# A nanobody for the Veg protein: reading the interface residue by residue

An arginine on a helix gives this site its most distinctive feature: a positive charge among asparagines, small polar residues and greasy side chains. It belongs to the Veg protein from Bacillota, the target here, and the binder is a nanobody, a single antibody domain that makes contact mostly through its CDR loops.

Target sequence: MANNIVNIRQELSEQVGKEVKLTAYESRNRVVEHTGVLSNTYPSIFVIDLDSERDSVDRVSYSYIDVLTGSVELKFN

Starting nanobody: QVQLQESGGGLVQAGGSLRLSCAASGNTDGIYASGWYRQAPGKEREFVASISWDGDIKYADSVKGRFTISRDNAKNTVYLQMNSLKPEDTAVYYCAVVQQEGYDEDNINIYWGQGTQVTVSS

Backbone model:
């Protein structure tokens, strides 16, 4: 419901370290769901550390623009 | 800032089609993405489809295969072709754009149209 990138960035920065479920609507009719931890908020993007295999930590990043458009949805516990 | 005007909504029987249009005017520079969203009574506004400045297209699961977003840059207009409509598609449909005004990275906002009602009867 935030209408501005600053508000989204601020809201997410307050959630760093928390478990999150992310749904991304991607091109070619793909829908991706991720569960992980919001690990960082940068000026233009944020990073989710995914539940990964023990050899590595998978990470994904998205822009705050993706949250504005609703093509990425976040749900925190 | 940009100004948006939707059109093309109405009443249609299930299985029918409608085409929504969203005409942009005013300052149309700095648009990162345009999209369609909908809000049924008592529900939150939800994402339907978007098209980015570079032509990347995304759809919500509930509409993929039935709805098509497109853009005519010469007319500053974005369209939503809605086929195989279901009663569950009944909602107010809003167009929106995400726009950066000027060079201020913090001045990136979503701007909304007024909405157009789509009603699908069984």
């Amino acid at each position: 419901m935030a209408n501005n990138i600053v508000n989204i960035r601020q809201e997410l920065s307050e959630q760093v370290g928390k478990e999150v479920k992310l749904t991304a609507y991607e091109s070619r009719n793909r829908v991706v769901e991720h569960t992980g931890v919001l690990s960082n908020t940068y000026p233009s993007i944020f990073v989710i550390d995914l539940d990964s295999e023990r050899d590595s930590v998978d990470r994904v990043s998205y822009s705050y623009i993706d949250v504005l458009t609703g093509s990425v949805e976040l749900k925190f516990n | 800032q940009v100004q948006l005007q939707e059109s093309g909504g109405g009443l249609v029987q299930a299985g029918g089609s409608l085409r929504l249009s969203c005409a942009a005017s005013g300052n149309t520079d700095g648009i990162y993405a345009s999209g369609w969203y909908r809000q049924a009574p008592g529900k939150e506004r939800e994402f339907v489809a978007s098209i980015s400045w570079d032509g990347d297209i995304k759809y919500a699961d509930s509409v993929k295969g039935r709805f098509t977003i497109s853009r005519d840059n010469a007319k500053n207009t974005v369209y939503l072709q809605m086929n195989s409509l279901k009663p569950e598609d009944t909602a107010v449909y809003y167009c929106a754009v995400v726009q950066q005004e000027g060079y201020d990275e913090d001045n990136i906002n979503i701007y909304w149209g007024q909405g157009t009602q789509v009603t699908v009867s069984s």

Residues are numbered sequentially along each chain, not by an antibody scheme. The structures are models, and whether each change helped or hurt binding was likewise computed, never measured.

The arginine is the target's Arg9. In the starting design, the binder's Asp106, in CDR3, formed a salt bridge with it and rested against the target's Val6. Nearby, the binder's Ile108 and Ile110 ran along the target's Asn3 to Ile5 stretch, joined to it by backbone hydrogen bonds. On the other side, the binder's Lys58, in CDR2, lay against the target's Tyr25 and Glu26, while Tyr32, in CDR1, covered the target's Ile65. Each variant below was built on the best design so far, beginning with this one.

## CDR2 over the target's strand and C-terminal turn

The first variant changed Ile57 to Lys. Applied to the starting design, this change was predicted to be binding-neutral, so the starting design stayed in place. Ile57 sits in CDR2, where it only grazed the target's Glu26, Ser27 and Arg28, and Lys57 grazed the same three. A side chain with so little contact probably had little to lose or gain.

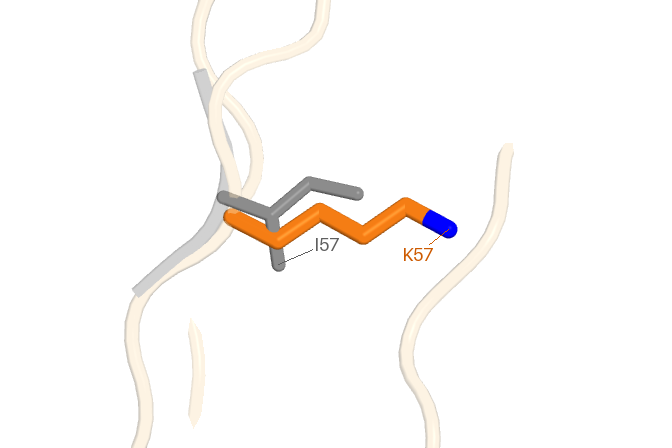
Ile57 to Lys, with the old side chain in gray and the new one in orange; target residues are blue in these close-ups, but none lay close enough to be drawn here. Only one of the repeated predictions is pictured each time, with dashes for its possible hydrogen bonds; the text goes by what most predictions agree on, which may be fewer bonds.

Next came Ser52 to Tyr, also in CDR2. Status of this change: predicted affinity improved over the best design so far, and Tyr52 was carried forward. Ser52 had made no steady contact with the target. Tyr52 formed hydrogen bonds with the target's Asp66, Thr69 and Ser71. Some contacts in CDR3 disappeared: Val98 no longer touched the target's Thr69, and the backbones of Asp106 and Ile108 lost their hydrogen bonds to the target's Asn4. The likely reason for the net gain is that tyrosine is large enough to reach this polar patch and has a hydroxyl to offer it.

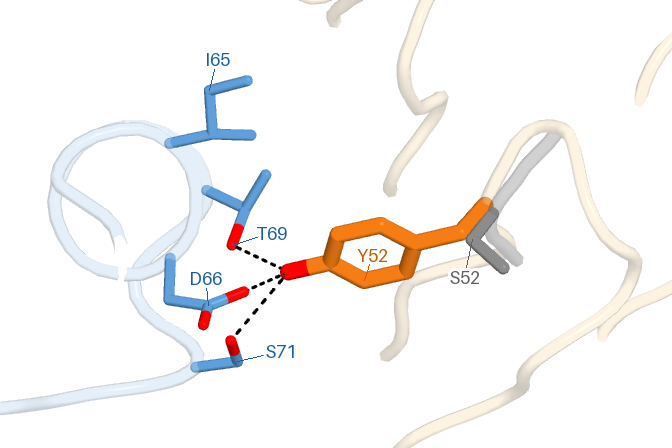
Ser52 to Tyr, shown with the target's Ile65, Asp66, Thr69 and Ser71.

## CDR3 at Arg9

For this binder, changing Asp106 to Lys was predicted to hinder binding, and the design with Tyr52 remained the best so far. Asp106 had paired its negative charge with the target's Arg9 while resting against Val6. Lys106 still rested against Val6, but the salt bridge was gone. The probable cause is simple electrostatics: two positive charges repel each other.

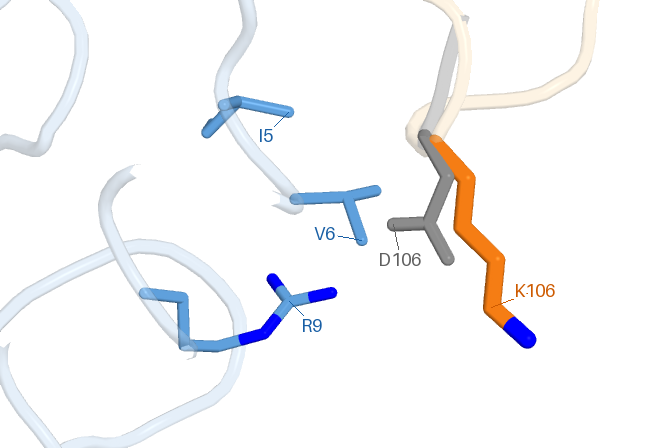
Asp106 to Lys, shown with the target's Ile5, Val6 and Arg9.

## Both loops together, and the edge at Asn4

Lys58 to Arg, Val98 to Ala and Ile110 to Leu were then made together. Think of the set as a neutral edit for predicted binding; none of it was kept. Arg58 held on to the target's Tyr25 and Glu26 and to the salt bridge with Asp66 that Lys58 had made, and it added contact and a hydrogen bond with Ser71. In CDR3, Ala98 had only slight contact with the target's Leu68, which Val98 had covered more fully. Leu110 kept the backbone hydrogen bond to Asn3 and the contact with Leu68, but no longer rested against Asn3. Gains in one loop may have offset losses in the other, though the combination cannot show which change did what.

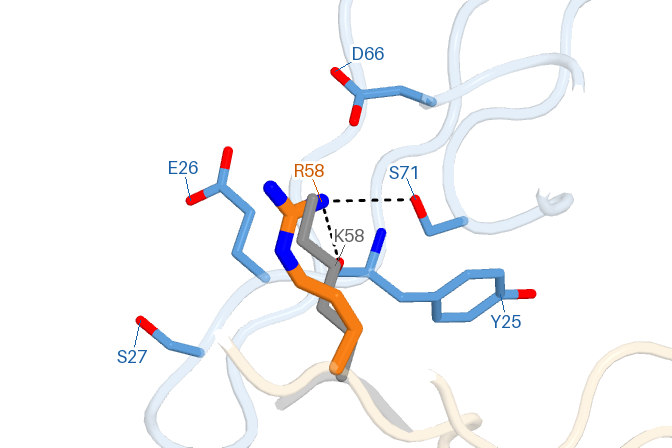
Lys58 to Arg, shown with the target's Tyr25, Glu26, Ser27, Asp66 and Ser71.

The following variant changed Asn109 to Gln, in CDR3. Binding with this change was predicted to hold, and the best design so far was left as it was. Asn109 rested against the target's Asn4, and so did Gln109. Both side chains end in the same amide group, which may be why the extra length made no difference.

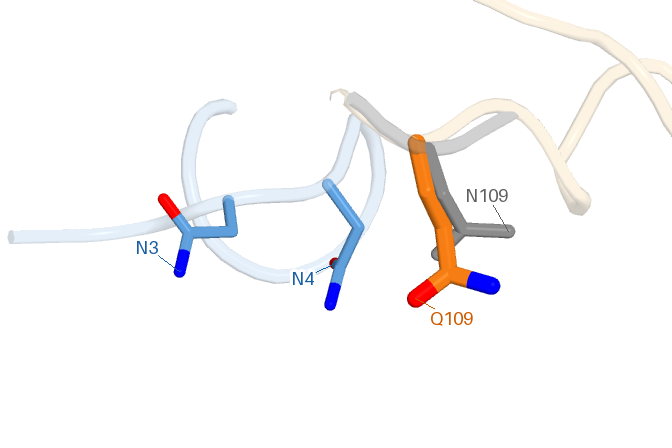
Asn109 to Gln, shown with the target's Asn3 and Asn4.

Ile57 to Met, Lys58 to Arg and Asp106 to Gln formed the next combination. Applied to the best design so far, the three together were predicted to favor binding, and all three were carried forward. Met57 still only skimmed the target's strand. Arg58 kept the salt bridge with the target's Asp66 and the contact with Tyr25 and Glu26, and gained a hydrogen bond to Ser71. Gln106 gave up both the salt bridge with Arg9 and the contact with Val6, replacing them with a hydrogen bond to Arg9. Ile108 also came to rest against the target's Ile65. The extra hydrogen bond from Arg58 is a plausible contributor, but this variant cannot assign the credit.

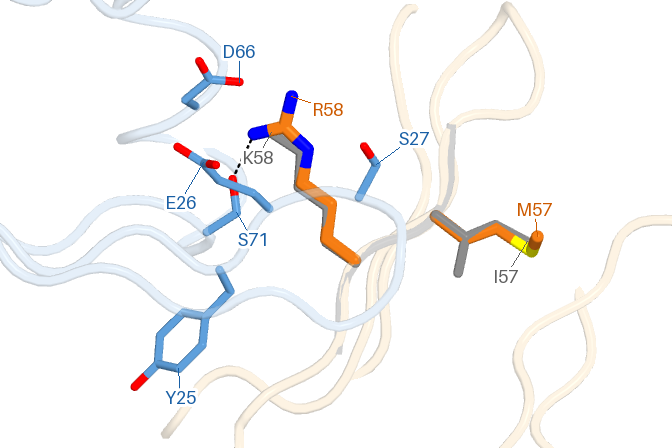
Lys58 to Arg and Ile57 to Met, shown with the target's Tyr25, Glu26, Ser27, Asp66 and Ser71.

## The greasy end of CDR3, and CDR2 again

Status of Ile110 to Leu, now made alone: predicted affinity diminished versus the best design so far, so Ile110 stayed. Ile110 had rested against the target's Asn3 and Leu68 and made a backbone hydrogen bond to Asn3. Leu110 kept everything at Asn3 but lost Leu68. The two side chains are equally greasy, so the difference probably lies in their shape, with the branch of isoleucine sitting closer to the backbone.

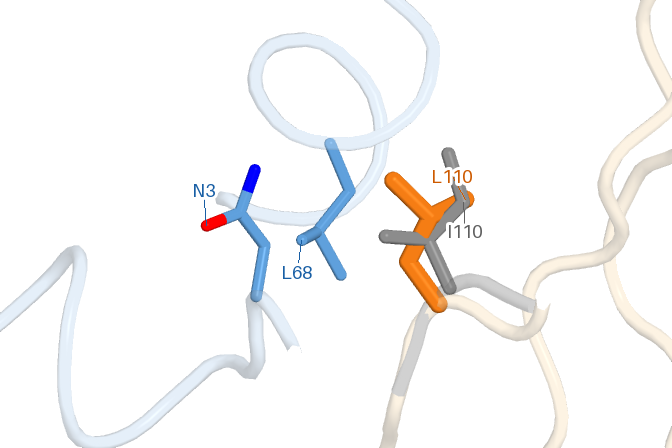
Ile110 to Leu, shown with the target's Asn3 and Leu68.

Met57 to Ala followed. For this binder, the change was predicted to be binding-neutral, and Met57 was retained. Ala57 still brushed the target's Glu26 and Ser27, though no longer Arg28. Nearby, Arg58 lost its hydrogen bond to the target's Ser71 while the binder's Ser50 gained one. That exchange may have balanced out, and trimming the side chain at 57 cost little.

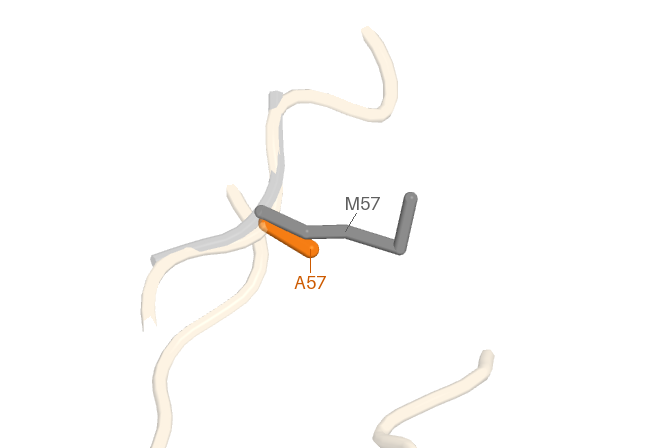
Met57 to Ala, with no target residue close enough to be drawn.

Ser50, a CDR2 residue beside the target's Ser71, was then changed to Asp. Think of this change as a large downgrade to predicted binding; Ser50 was kept. It had touched Ser71 only lightly, and with Asp50 the model no longer placed the binder reliably, so there are no new contacts to interpret. The added negative charge may simply suit this crowded spot poorly, but the contacts do not settle it.

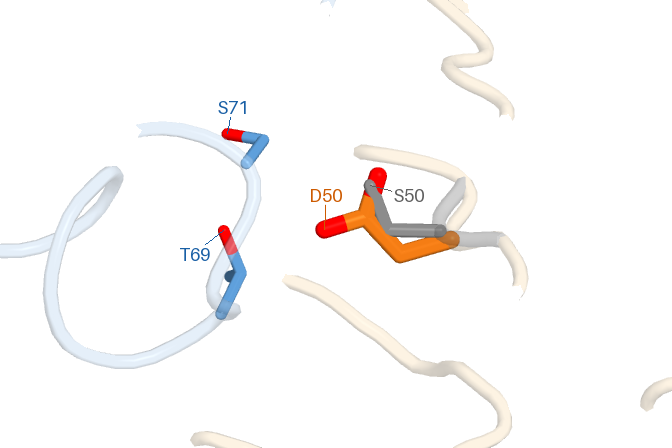
Ser50 to Asp, laid onto the earlier design's pose, with the target's Thr69 and Ser71.

## Charge at Asp66 and the contact with Ile65

Tyr32 to Ile, Arg58 to Tyr and Ile108 to Leu were combined next. Binding with all three was predicted to worsen greatly, and none was adopted. Ile32 still covered the target's Ile65, and Leu108 kept its backbone hydrogen bond to Ile5 along with its contacts with Ile5 and Ile65. Tyr58 lay against Tyr25, Glu26 and Ser71 on the target, but the salt bridge with Asp66 and the hydrogen bond to Ser71 were lost. Tyr52 also lost its hydrogen bond to Ser71, although it now touched Ile65, and Ser50 gained a hydrogen bond to Ser71. Removing the positive charge facing Asp66 is the most visible loss, but its share of the drop is unknown.

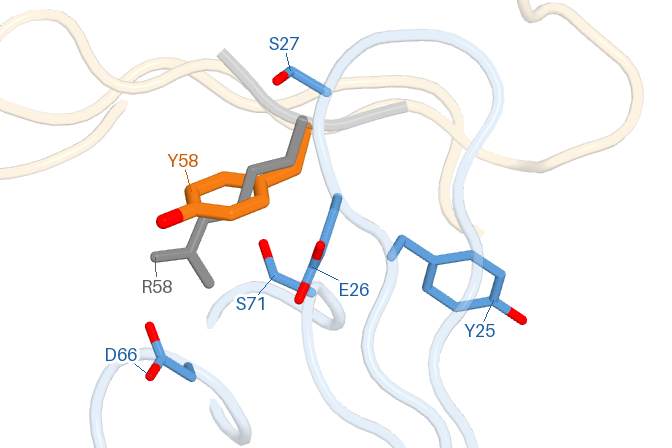
Arg58 to Tyr, shown with the target's Tyr25, Glu26, Ser27, Asp66 and Ser71.

Another combination brought Arg58 to Lys, Gln106 to Asp and Ile108 to Phe. Applied to the best design so far, it was predicted to disfavor binding strongly, and the design was left unchanged. Lys58 kept the salt bridge with the target's Asp66 but not the hydrogen bond to Ser71. Asp106 restored the salt bridge with Arg9 and the contact with Val6. Phe108 listed the same contacts as Ile108, and the binder's Glu105 gained a hydrogen bond to the target's Ser44. These contacts do not account for so large a drop. The bulk of phenylalanine may have fitted badly, but nothing here isolates it.

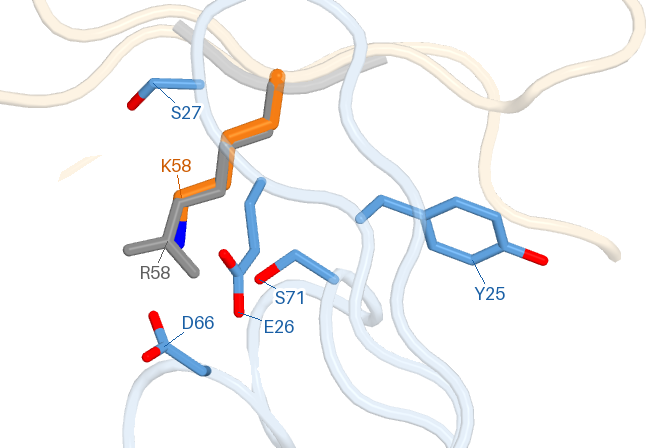
Arg58 to Lys, shown with the target's Tyr25, Glu26, Ser27, Asp66 and Ser71.

## CDR3 between Arg9 and Asn4

The next variant carried Trp53 to Ser, Gln106 to Asp and Asn109 to Val. Status of the set: predicted affinity retained from the best design so far, which was not replaced. Trp53, in CDR2, had no steady contact with the target, and neither did Ser53. Asp106 again exchanged a hydrogen bond with Arg9 for a salt bridge, plus contact with Val6. Val109 touched Asn3 and Asn4 only faintly, and Ile108 drew away from Ile65. The stronger charge pairing at Arg9 may have made up for the looser contacts, though the changes were not separated.

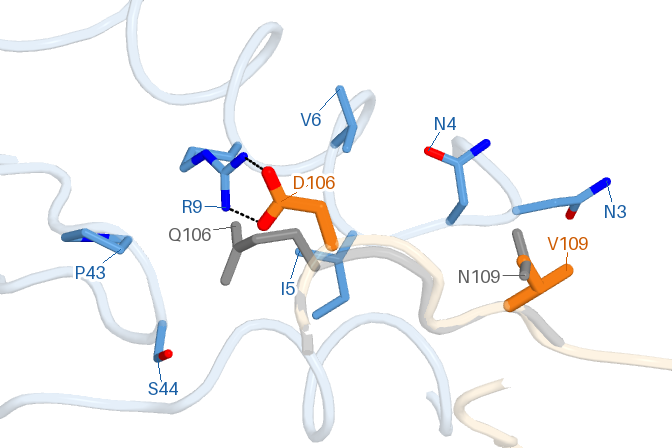
Gln106 to Asp and Asn109 to Val, shown with the target's Asn3, Asn4, Ile5, Val6, Arg9, Pro43 and Ser44.

Asn109 was then changed to Tyr on its own. For this binder, the change was predicted to help binding, and Tyr109 was carried forward. The contact list hardly explains it, since both side chains rested against the target's Asn4. The likeliest reason is size: the broad aromatic ring of tyrosine can cover more surface than the short amide of asparagine.

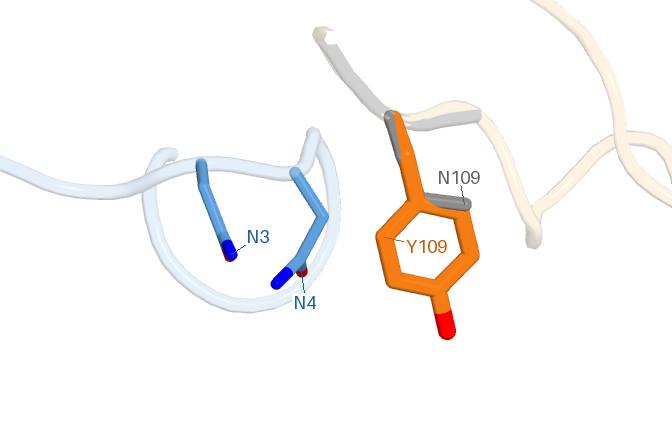
Asn109 to Tyr, shown with the target's Asn3 and Asn4.

## Across the loops once more

Tyr32 to Asp, Ser50 to Asp and Tyr52 to His were made together. Think of them as a large downgrade to predicted binding; all three were dropped. Tyr32 had rested against the target's Ile65, and Tyr52 had held its hydrogen bonds to Asp66, Thr69 and Ser71. The model found no dependable placement for the variant. Ser50 to Asp had already been predicted to be very damaging alone, so that change may be enough to explain the result, and the other two cannot be judged.

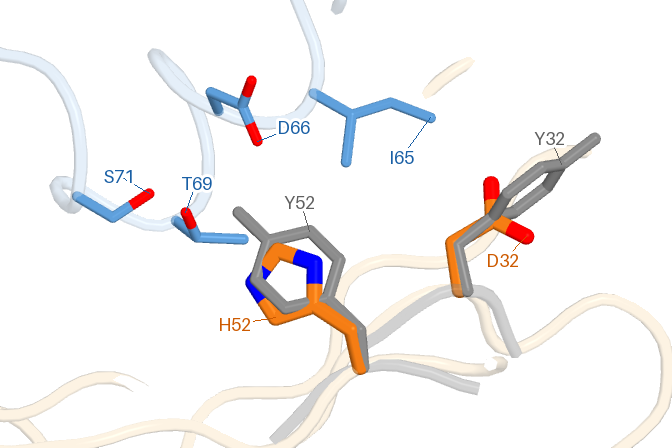
Tyr52 to His and Tyr32 to Asp, laid onto the earlier design's pose, with the target's Ile65, Asp66, Thr69 and Ser71.

Gln106 to Lys came next. Binding with this change was predicted to worsen, and Gln106 stayed. Its hydrogen bond to the target's Arg9 vanished, and Lys106 rested against Val6 instead. As with the earlier lysine here, the probable problem was a positive charge set near another.

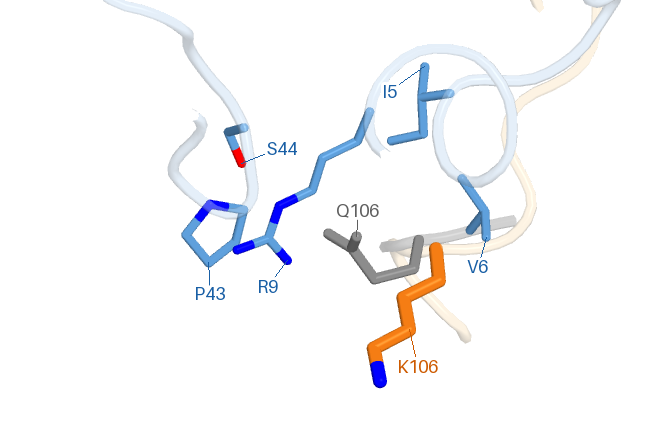
Gln106 to Lys, shown with the target's Ile5, Val6, Arg9, Pro43 and Ser44.

Ile110 to Leu was tried again, this time with Tyr109 in place. Applied to the best design so far, it was predicted to disfavor binding, and Ile110 was kept. Leu110 once more held its backbone hydrogen bond and contact at the target's Asn3 but lost Leu68. The new neighbor did not alter the pattern, which again suggests a matter of side-chain shape.

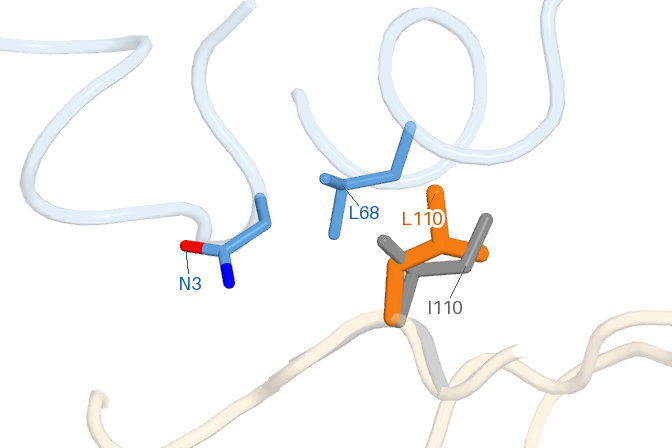
Ile110 to Leu beside Tyr109, shown with the target's Asn3 and Leu68.

Tyr52 to Trp, Arg58 to Ile and Ile108 to Val made up another combination. Status of the three: predicted affinity greatly diminished versus the best design so far, and none was taken up. The model gave no trustworthy placement, so only the old contacts can be discussed. They included the hydrogen bonds of Tyr52, the salt bridge of Arg58 with the target's Asp66, and the contacts of Ile108 with Ile5 and Ile65. Isoleucine at 58 cannot form a salt bridge, which probably hurt, but the three effects remain tangled.

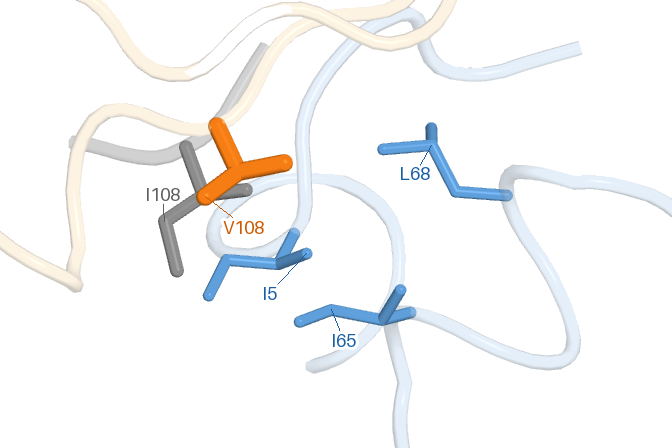
Ile108 to Val, shown with the target's Ile5, Ile65 and Leu68.

## The best design overall

The best design overall was the one that gained Tyr109. It differs from the start by Tyr52, Met57, Arg58, Gln106 and Tyr109, and its binding was predicted to be far better than that of the starting design.

Best design: QVQLQESGGGLVQAGGSLRLSCAASGNTDGIYASGWYRQAPGKEREFVASIYWDGDMRYADSVKGRFTISRDNAKNTVYLQMNSLKPEDTAVYYCAVVQQEGYDEQNIYIYWGQGTQVTVSS

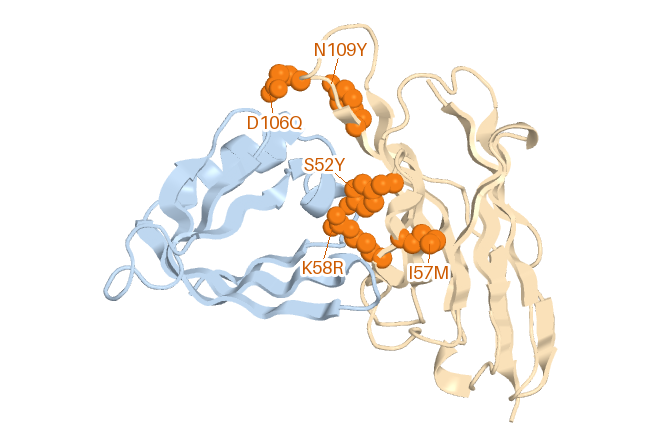
The whole complex, with the target in pale blue, the binder in pale orange, and the side chains that differ from the start as orange spheres.

## What this target wants from a binder

At the target's Asp66, Thr69 and Ser71, the predictions favor a tyrosine at binder position 52, which improved on serine by itself. Beside it, position 58 appears to want a positive charge facing Asp66. Tyrosine and isoleucine there appeared only in combinations that fared far worse, and the choice between arginine and lysine is unresolved. Position 50 should stay small and uncharged: aspartate was very damaging alone.

At the target's Arg9, position 106 should avoid lysine, which was unfavorable alone on two backgrounds. Glutamine and aspartate both look workable, with no clear preference. At Asn4, position 109 favors the broad ring of tyrosine, while glutamine merely matched asparagine.

Against the target's Leu68, position 110 favors isoleucine. Leucine was worse both times it was tested alone, although one combination containing it came out neutral. Keeping Ile108 against Ile5 and Ile65, and Tyr32 against Ile65, is the cautious choice, since their replacements were tried only in combinations that did far worse.

Position 57 is the freest: lysine in place of isoleucine, and alanine in place of methionine, were both neutral. It is a better place to adjust other properties of the binder than to seek affinity.